The target was a regulatory helix-turn-helix protein of the LysR family from Pasteurellaceae, possibly a single domain of it: MQKTDELRTIVSFIQASQAGSFTQAAEVLGLTPAAVSKNVSTLEKSLGVRLFNRTTRSLSLTNEGKQFAEQAKIAVELLTQASENLRQANIAPCQRPIATS

The starting binder was a nanobody, numbered here sequentially along its chain: QVQLVESGGGLVQPGGSLRLSCAASGITLRLATAGWYRQAPGKQRELVARSIMSLLTDYADSVKGRFTISRDNDKSTVYLQMNSLKPEDTAVYYCNIKGAIPEENRVLNSWGQGTQVTVSS

A model of the two together, with the target as the first chain:
């Protein structure tokens, strides 16, 4: 699985855990519910564990899912801050062709 | 209560640049999807750019390489840097933020009032 595909599966999982529903996560992400479900299943296969209980009307996290959701949110925060730091440097002229390159 | 205020629109010549800002209050952007949409006269509103958790971005084909979405989650602000503007980019640009509200079992889907961008030939 390529790194970009793995990140999309993790983002889908985080949003599904936050929303409590594949349908609502799909609305937030701009995907279909089937695509969100597929991304989460791909992540579960990659990790070798189940993250959600599939037998309830409400989507619920397994114990492994709860632990991963907490760690994944922290990781997303760190990656988001790192990306924003680079983009704030890019608001300076050096990456904008009209000022410098 | 969530409010979105766009700014930065205006009149520019072809080839010019504008930076749109969307100040969001009452919502945390960190896990949200932030986006810019536009609507030209006689056309449907279309996605221009989308930022998912600041990790993933989607762009309309017509703006790739010219527009850049970014955000500052600490300031609750979303940006659209628009370079190499063309008359075809003339539209009202809308900020959109979508985020889950698990306590209410729903998705927040909030829109700004829009800011006009006009690229005169």
């Amino acid at each position: 699985m390529q790194k970009t595909d793995e990140l999309r599966t993790i983002v889908s999982f985080i949003q599904a855990s936050q929303a409590g529903s594949f349908t609502q996560a799909a609305e937030v992400l701009g995907l279909t519910p089937a695509a969100v479900s597929k991304n989460v299943s791909t992540l579960e296969k990659s990790l070798g564990v189940r993250l959600f209980n599939r037998t309830t009307r409400s989507l619920s996290l397994t114990n492994e899912g709860k632990q991963f959701a907490e760690q994944a949110k922290i990781a997303v925060e760190l990656l988001t801050q790192a990306s924003e730091n680079l983009r704030q440097a890019n608001i300076a002229p050096c990456q904008r062709p009209i000022a410098t390159s | 209560q969530v409010q979105l205020v766009e700014s930065g629109g205006g009149l520019v010549q072809p080839g010019g640049s504008l930076r749109l800002s969307c100040a969001a209050s009452g919502i945390t952007l960190r896990l949200a999807t932030a986006g810019w949409y536009r609507q030209a006269p006689g056309k449907q509103r279309e996605l221009v750019a989308r930022s998912i958790m600041s990790l993933l971005t989607d762009y309309a084909d017509s703006v790739k390489g010219r527009f850049t979405i970014s955000r500052d989650n600490d300031k609750s602000t979303v940006y659209l840097q628009m370079n190499s503007l063309k008359p075809e980019d003339t539209a009202v640009y809308y900020c959109n933020i979508k985020g889950a509200i698990p306590e209410e079992n729903r998705v927040l889907n909030s829109w700004g009032q829009g800011t006009q961008v006009t690229v005169s030939s």

The site was almost wholly helical. The binder's CDR2 lay against a hydrophobic patch formed by the target's Leu7, Val11, Ile14, Val76 and Leu79. CDR1 reached the target's Gln15, Val28 and Glu77, and CDR3 covered its Gln18, Ala19, Gln24, Glu27 and Val28. All structures and effects described here were computed, and none was confirmed by experiment. Each step made substitutions in the parent, the best binder up to that point.

Step 1 changed isoleucine 52 to proline and alanine 100 to isoleucine. In models of the complex, the variant bound more favorably than the starting design, and it became the parent. Binder Pro52 settled against target Leu29, which the isoleucine had only grazed. Binder Ile100 kept alanine's contacts with the target's Gln18 and Ala19 and extended to Gln24 and Val28. Fuller packing probably helped, though neither substitution could be credited alone.

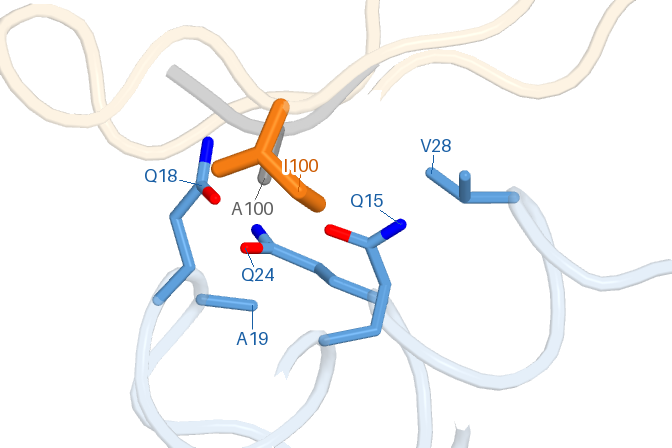
Alanine 100 to isoleucine near target Gln18, Ala19, Gln24 and Val28, with the old side chain gray, the new one orange and target residues blue. Here and below, any dashes link polar atoms that lie close in one sampled model; the text goes by what most predictions agree on, which may be fewer bonds.

In step 2, leucine 31 to glutamine produced no net change in predicted binding, and the parent was kept. Both residues hydrogen-bonded to target Gln15 through the backbone, an interaction that needs no particular side chain.

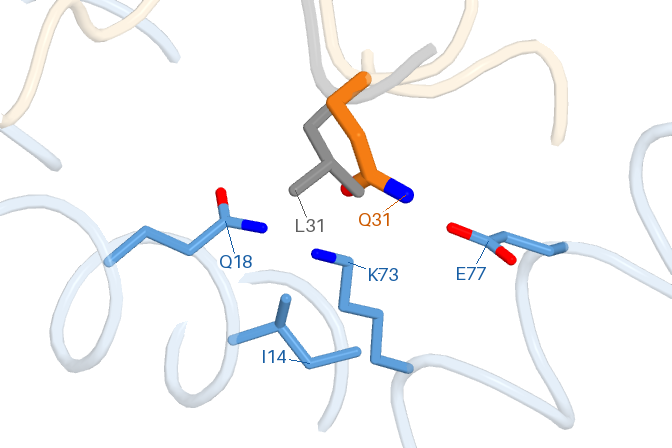
Leucine 31 to glutamine, with target Ile14, Gln18, Lys73 and Glu77.

Step 3, valine 107 to leucine, matched the parent in predicted binding and was not retained. Valine had touched the target's Gln24, Glu27 and Val28, whereas leucine kept only Glu27. A new salt bridge between binder Lys98 and target Glu27 may have helped offset the lost packing.

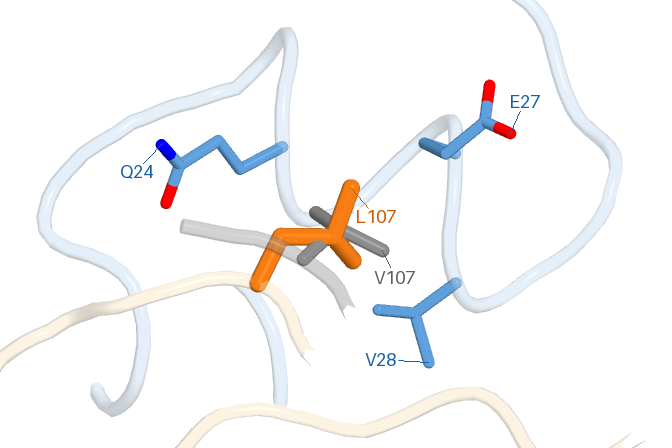
Valine 107 to leucine, with target Gln24, Glu27 and Val28.

Step 4, aspartate 58 to asparagine, gave a binder of about the same computed affinity, and the parent stood. The neutral amide gave up the salt bridge to target Arg8, suggesting that this ion pair contributed little, as is common where water competes for the charges.

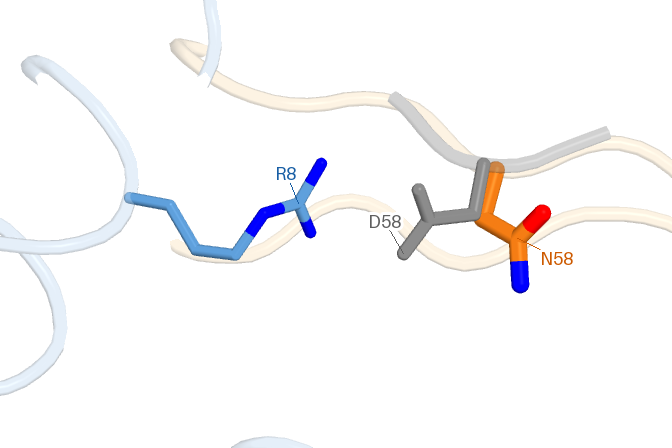
Aspartate 58 to asparagine, with target Arg8.

With lysine 98 to leucine in step 5, the binder was expected to bind far worse, and the substitution was dropped. Both side chains packed against target Val28, so the contacts did not explain the loss. Lysine's positive charge near target Glu27 may have mattered.

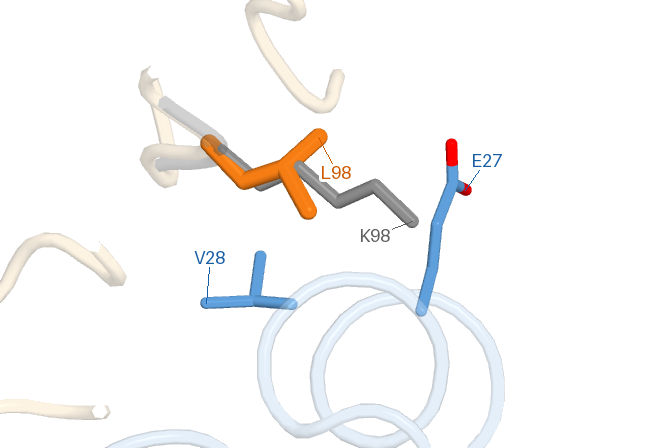
Lysine 98 to leucine, with target Glu27 and Val28.

Step 6 combined threonine 33 to isoleucine with aspartate 58 to tyrosine. The modelled variant bound less favorably than the parent and was set aside. Binder Ile33 added packing on target Leu29 but lacked the hydroxyl that had bonded to the backbone of target Val28. Binder Tyr58 lost the salt bridge to target Arg8, and binder Met53 slipped from target Ile14 and Gln15. Since losing that bridge had been tolerated in step 4, position 33 was the likelier cause, though tyrosine's bulk could not be excluded.

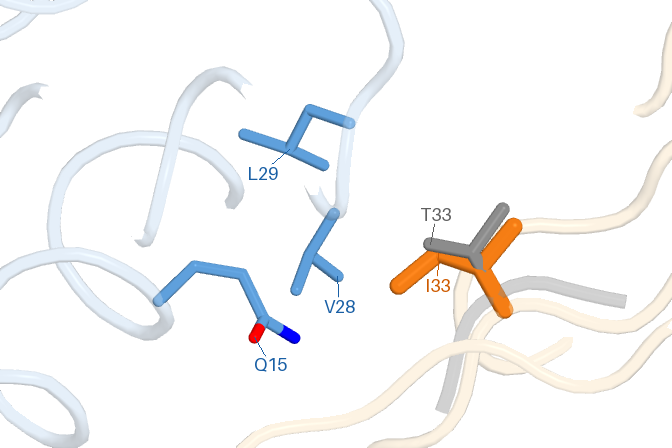
Threonine 33 to isoleucine, with target Gln15, Val28 and Leu29.

In step 7, leucine 55 to serine and isoleucine 100 to threonine together produced a large loss in predicted binding and were discarded. Leucine had rested on the target's Leu7, Val76 and Leu79, while serine only brushed Leu7. Binder Thr100 held on to target Ala19 alone. Both substitutions put smaller, polar groups where hydrocarbon had packed, and either might have been responsible.

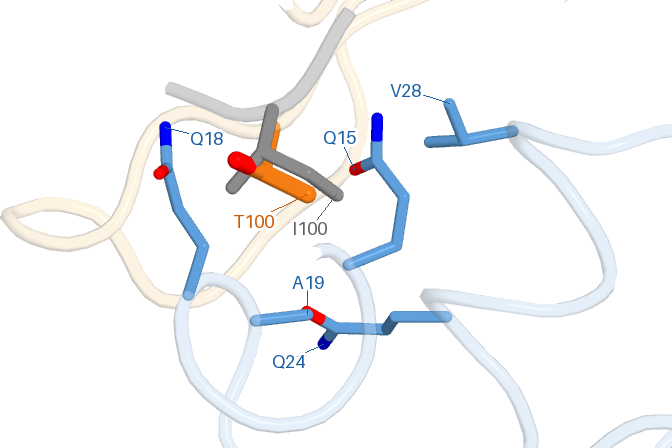
Isoleucine 100 to threonine, with target Gln15, Gln18, Ala19, Gln24 and Val28.

Step 8, leucine 31 to phenylalanine, outperformed the parent in predicted binding and replaced it. The backbone hydrogen bond to target Gln15 remained, and the ring added packing against the target's Gln18, Lys73, Val76 and Glu77. Long polar side chains have nonpolar stems, and the broad ring apparently covered these as neither leucine nor glutamine had.

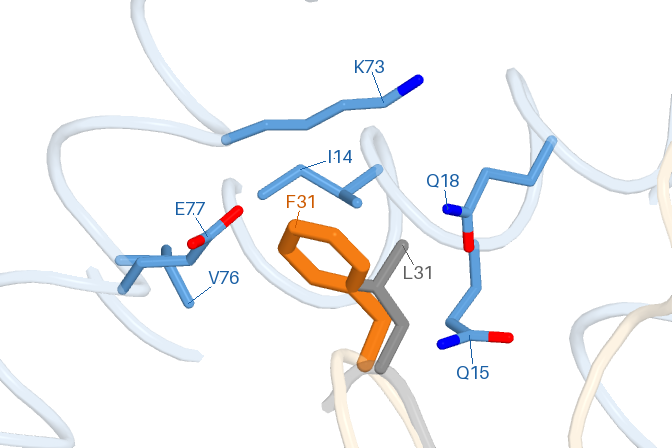
Leucine 31 to phenylalanine, with target Ile14, Gln15, Gln18, Lys73, Val76 and Glu77.

Step 9, threonine 33 to serine with leucine 55 to phenylalanine, gave a far worse predicted binder and was dropped. Binder Ser33 preserved the hydrogen bond and packing at target Val28. Binder Phe55 added target Leu7 and Val11 to its contacts, but binder Phe31 left target Gln18 and binder Pro52 left target Leu29. The ring may have wedged the surfaces apart, although the loss of threonine's methyl group was not tested separately.

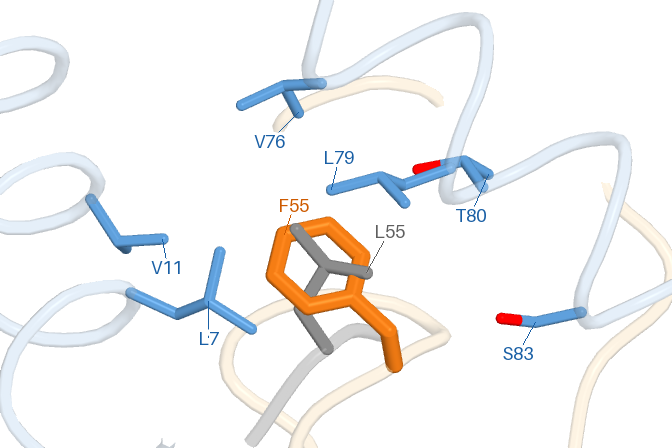
Leucine 55 to phenylalanine, with target Leu7, Val11, Val76, Leu79, Thr80 and Ser83.

With threonine 57 to lysine in step 10, the binder was expected to bind about equally well, so the parent remained. Threonine had scarcely met target Arg8, and lysine lay near the like charge of target Arg87. A flexible side chain at the rim could probably accommodate that repulsion.

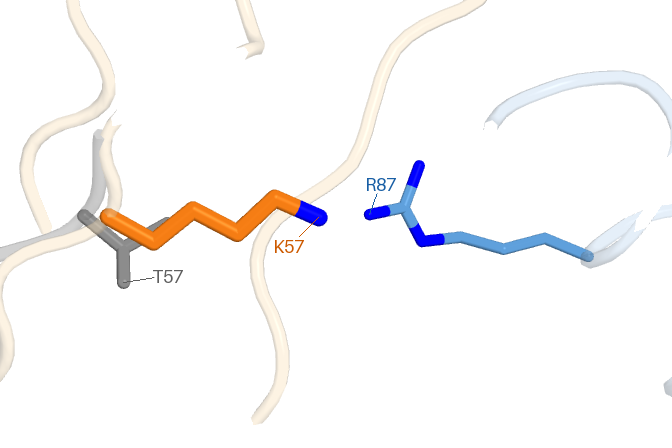
Threonine 57 to lysine, with target Arg87.

Step 11 changed phenylalanine 31 to leucine, methionine 53 to glutamate, serine 54 to glycine and threonine 57 to serine. In the models this variant bound less favorably, and it was not kept. Binder Leu31 retained only target Lys73 among the ring's packing partners, undoing step 8. Binder Glu53 hydrogen-bonded to target Gln15 but lost target Ile14 and brought a charge to the hydrophobic patch. Binder Gly54 gave up serine's hold on target Thr80 and Glu84, while position 57 stayed marginal. The reversion at 31 could have accounted for the loss, leaving glutamate's effect uncertain.

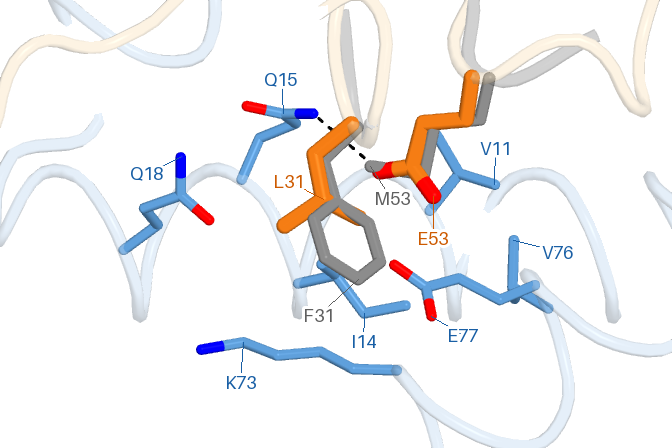
Methionine 53 to glutamate and phenylalanine 31 to leucine, with target Val11, Ile14, Gln15, Gln18, Lys73, Val76 and Glu77.

In step 12, isoleucine 101 to valine left predicted binding essentially unchanged and was not adopted. Neither residue made lasting contact with the target, so removing a methyl group presumably cost no packing.

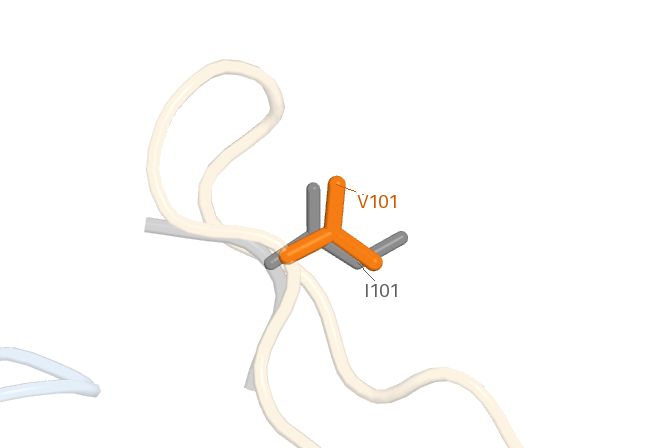
Isoleucine 101 to valine, with no target residue near enough to be drawn.

Step 13 brought together threonine 33 to serine, methionine 53 to serine, serine 54 to leucine and isoleucine 100 to valine. The set fell far short of the parent in computed binding and was discarded. Methionine had spanned the target's Val11, Ile14, Gln15 and Val76, whereas serine reached only Val11. Binder Val100 touched only target Ala19, and binder Ser33 kept threonine's contacts. Binder Leu54 found the target's Val76, Glu77 and Thr80, but this apparently could not repay the packing lost at 53 and 100.

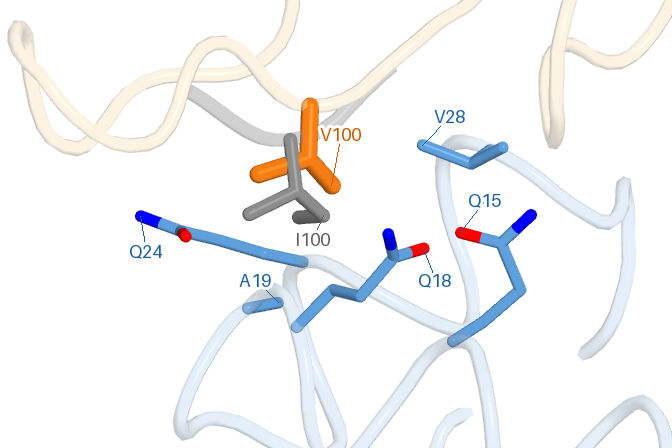
Isoleucine 100 to valine, with target Gln15, Gln18, Ala19, Gln24 and Val28.

Step 14, leucine 55 to glycine, gave a much weaker predicted binder, and the parent stood. Packing against target Val76 and Leu79 gave way to a backbone hydrogen bond with target Arg87, and binder Phe31, Pro52 and Met53 also lost contacts. Made alone, this substitution suggested that the side chain at 55 anchored CDR2 in the hydrophobic patch, although glycine's flexibility may have added to the cost.

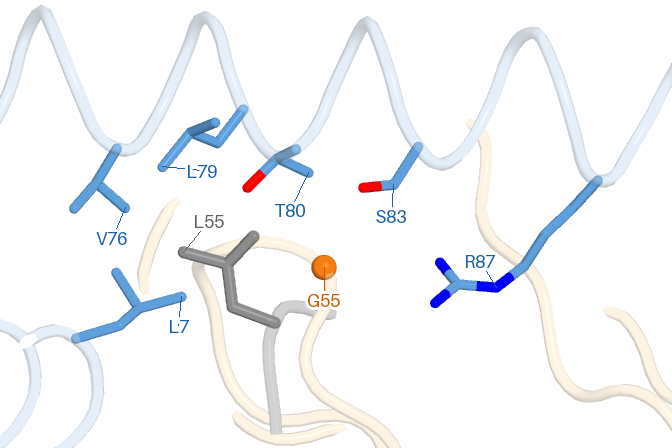
Leucine 55 to glycine, with target Leu7, Val76, Leu79, Thr80, Ser83 and Arg87.

With phenylalanine 31 to tyrosine and asparagine 105 to phenylalanine in step 15, the binder was expected to bind worse, and neither was kept. Binder Tyr31 packed only on target Lys73 and lost the backbone hydrogen bond to target Gln15. Binder Phe105 preserved the backbone bond to target Gln24. The contacts thus pointed to a ring displaced by its added hydroxyl, without isolating that cause.

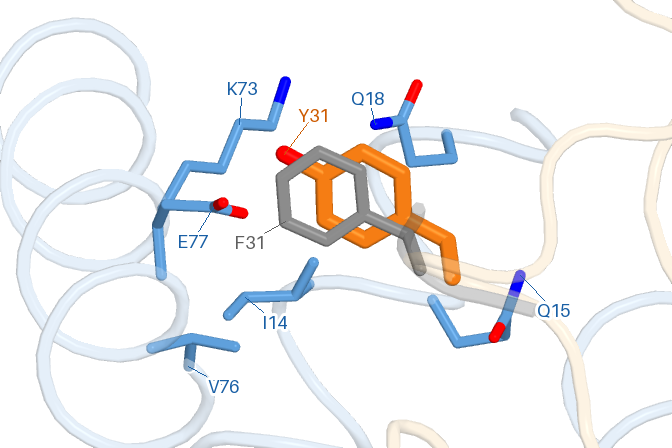
Phenylalanine 31 to tyrosine, with target Ile14, Gln15, Gln18, Lys73, Val76 and Glu77.

Step 16 changed leucine 55 to asparagine, isoleucine 100 to histidine, asparagine 105 to aspartate and arginine 106 to glutamine. The modelled variant bound far less favorably and was set aside. Binder Asn55 traded target Val76 and Leu79 for a hydrogen bond to target Ser83. Binder His100 bonded to target Gln24 but lost target Gln18 and Val28, while contacts at 105 and 106 were unchanged. The new hydrogen bonds seemed a poor substitute for nonpolar packing.

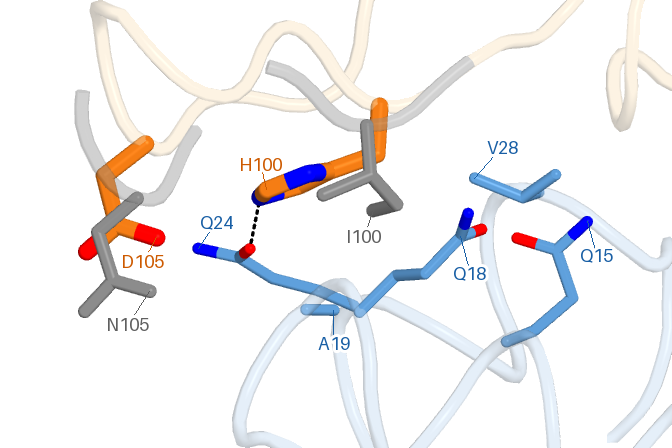
Isoleucine 100 to histidine and asparagine 105 to aspartate, with target Gln15, Gln18, Ala19, Gln24 and Val28.

In step 17, threonine 33 to leucine produced a large loss in predicted binding and was dropped. Leucine still touched target Val28 but could not hydrogen-bond to its backbone, and binder Lys98 lost contact with the same valine. As with isoleucine in step 6, the missing hydroxyl and added bulk were both plausible causes.

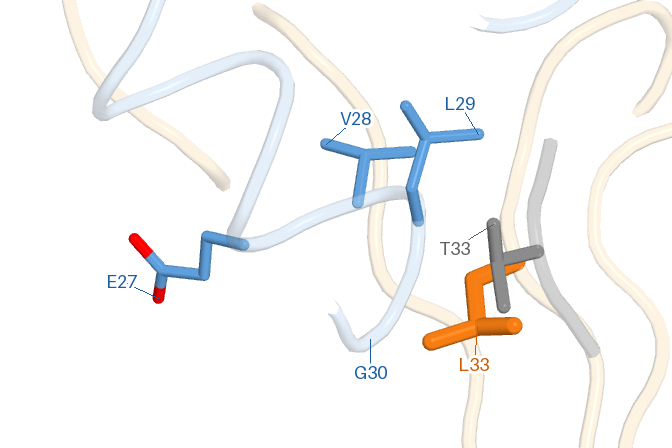
Threonine 33 to leucine, with target Glu27, Val28, Leu29 and Gly30.

Step 18, serine 54 to aspartate, was level with the parent in computed binding and was not retained. Serine had packed on target Thr80 and hydrogen-bonded to target Glu84, while aspartate made no stable contact, perhaps repelled by the glutamate. Serine's interactions therefore appeared dispensable.

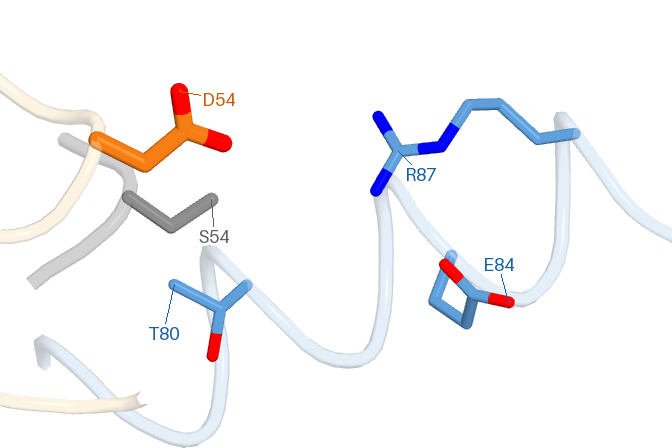
Serine 54 to aspartate, with target Thr80, Glu84 and Arg87.

Step 19, serine 54 to glycine, leucine 55 to valine, leucine 56 to isoleucine and proline 102 to lysine, gave a better predicted binder, which became the parent. Binder Val55 packed on target Leu7 as well as Val76 and Leu79, and binder Ile56 kept the target's Leu7, Arg8 and Val11. Binder Gly54 and Lys102 made only glancing contact. The β-branched side chains may have seated CDR2 more snugly, but the contacts changed little and no single substitution could be credited.

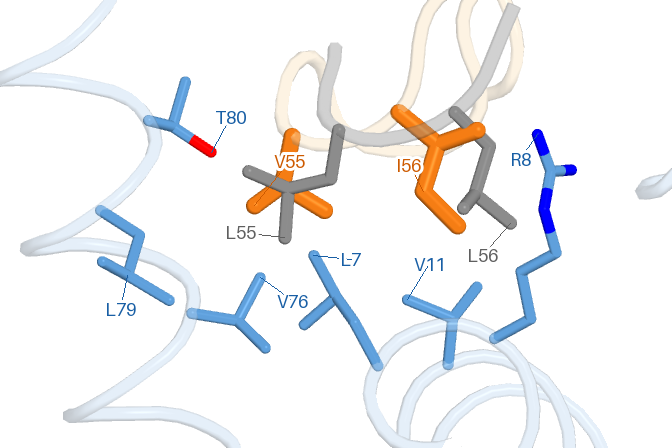
Leucine 55 to valine and leucine 56 to isoleucine, with target Leu7, Arg8, Val11, Val76, Leu79 and Thr80.

This variant, carrying the substitutions of steps 1, 8 and 19, was the best overall. It was predicted to bind far better than the starting design, with a confidently modelled interface.

Its sequence was: QVQLVESGGGLVQPGGSLRLSCAASGITLRFATAGWYRQAPGKQRELVARSPMGVITDYADSVKGRFTISRDNDKSTVYLQMNSLKPEDTAVYYCNIKGIIKEENRVLNSWGQGTQVTVSS

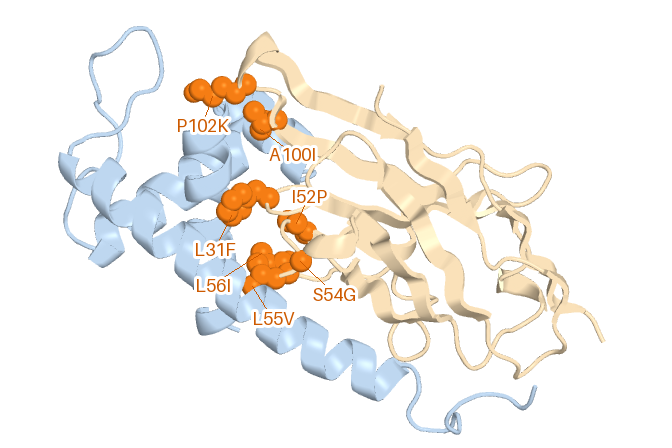
The whole final complex, with the target pale blue, the binder pale orange and side chains that differ from the start as orange spheres.

The predictions favored a binder that covered the target's Leu7, Val11, Ile14, Val76 and Leu79 with aliphatic side chains: methionine at 53, valine or leucine at 55, and isoleucine or leucine at 56. They favored phenylalanine at binder position 31, against target Gln18, Lys73 and Glu77. Around target Val28 and Leu29, they favored the binder's Thr33 with its hydrogen bond, Lys98, and Ile100 together with Pro52. Binder positions 54, 57, 58, 101 and 107 tolerated the single substitutions tried.

The clearest things to avoid were glycine at binder position 55 and leucine at 33 or 98, each predicted to be very costly alone. On weaker evidence from combined substitutions, the models also disfavored polar or aromatic residues at 55, smaller or polar residues at 53 and 100, and tyrosine at 31.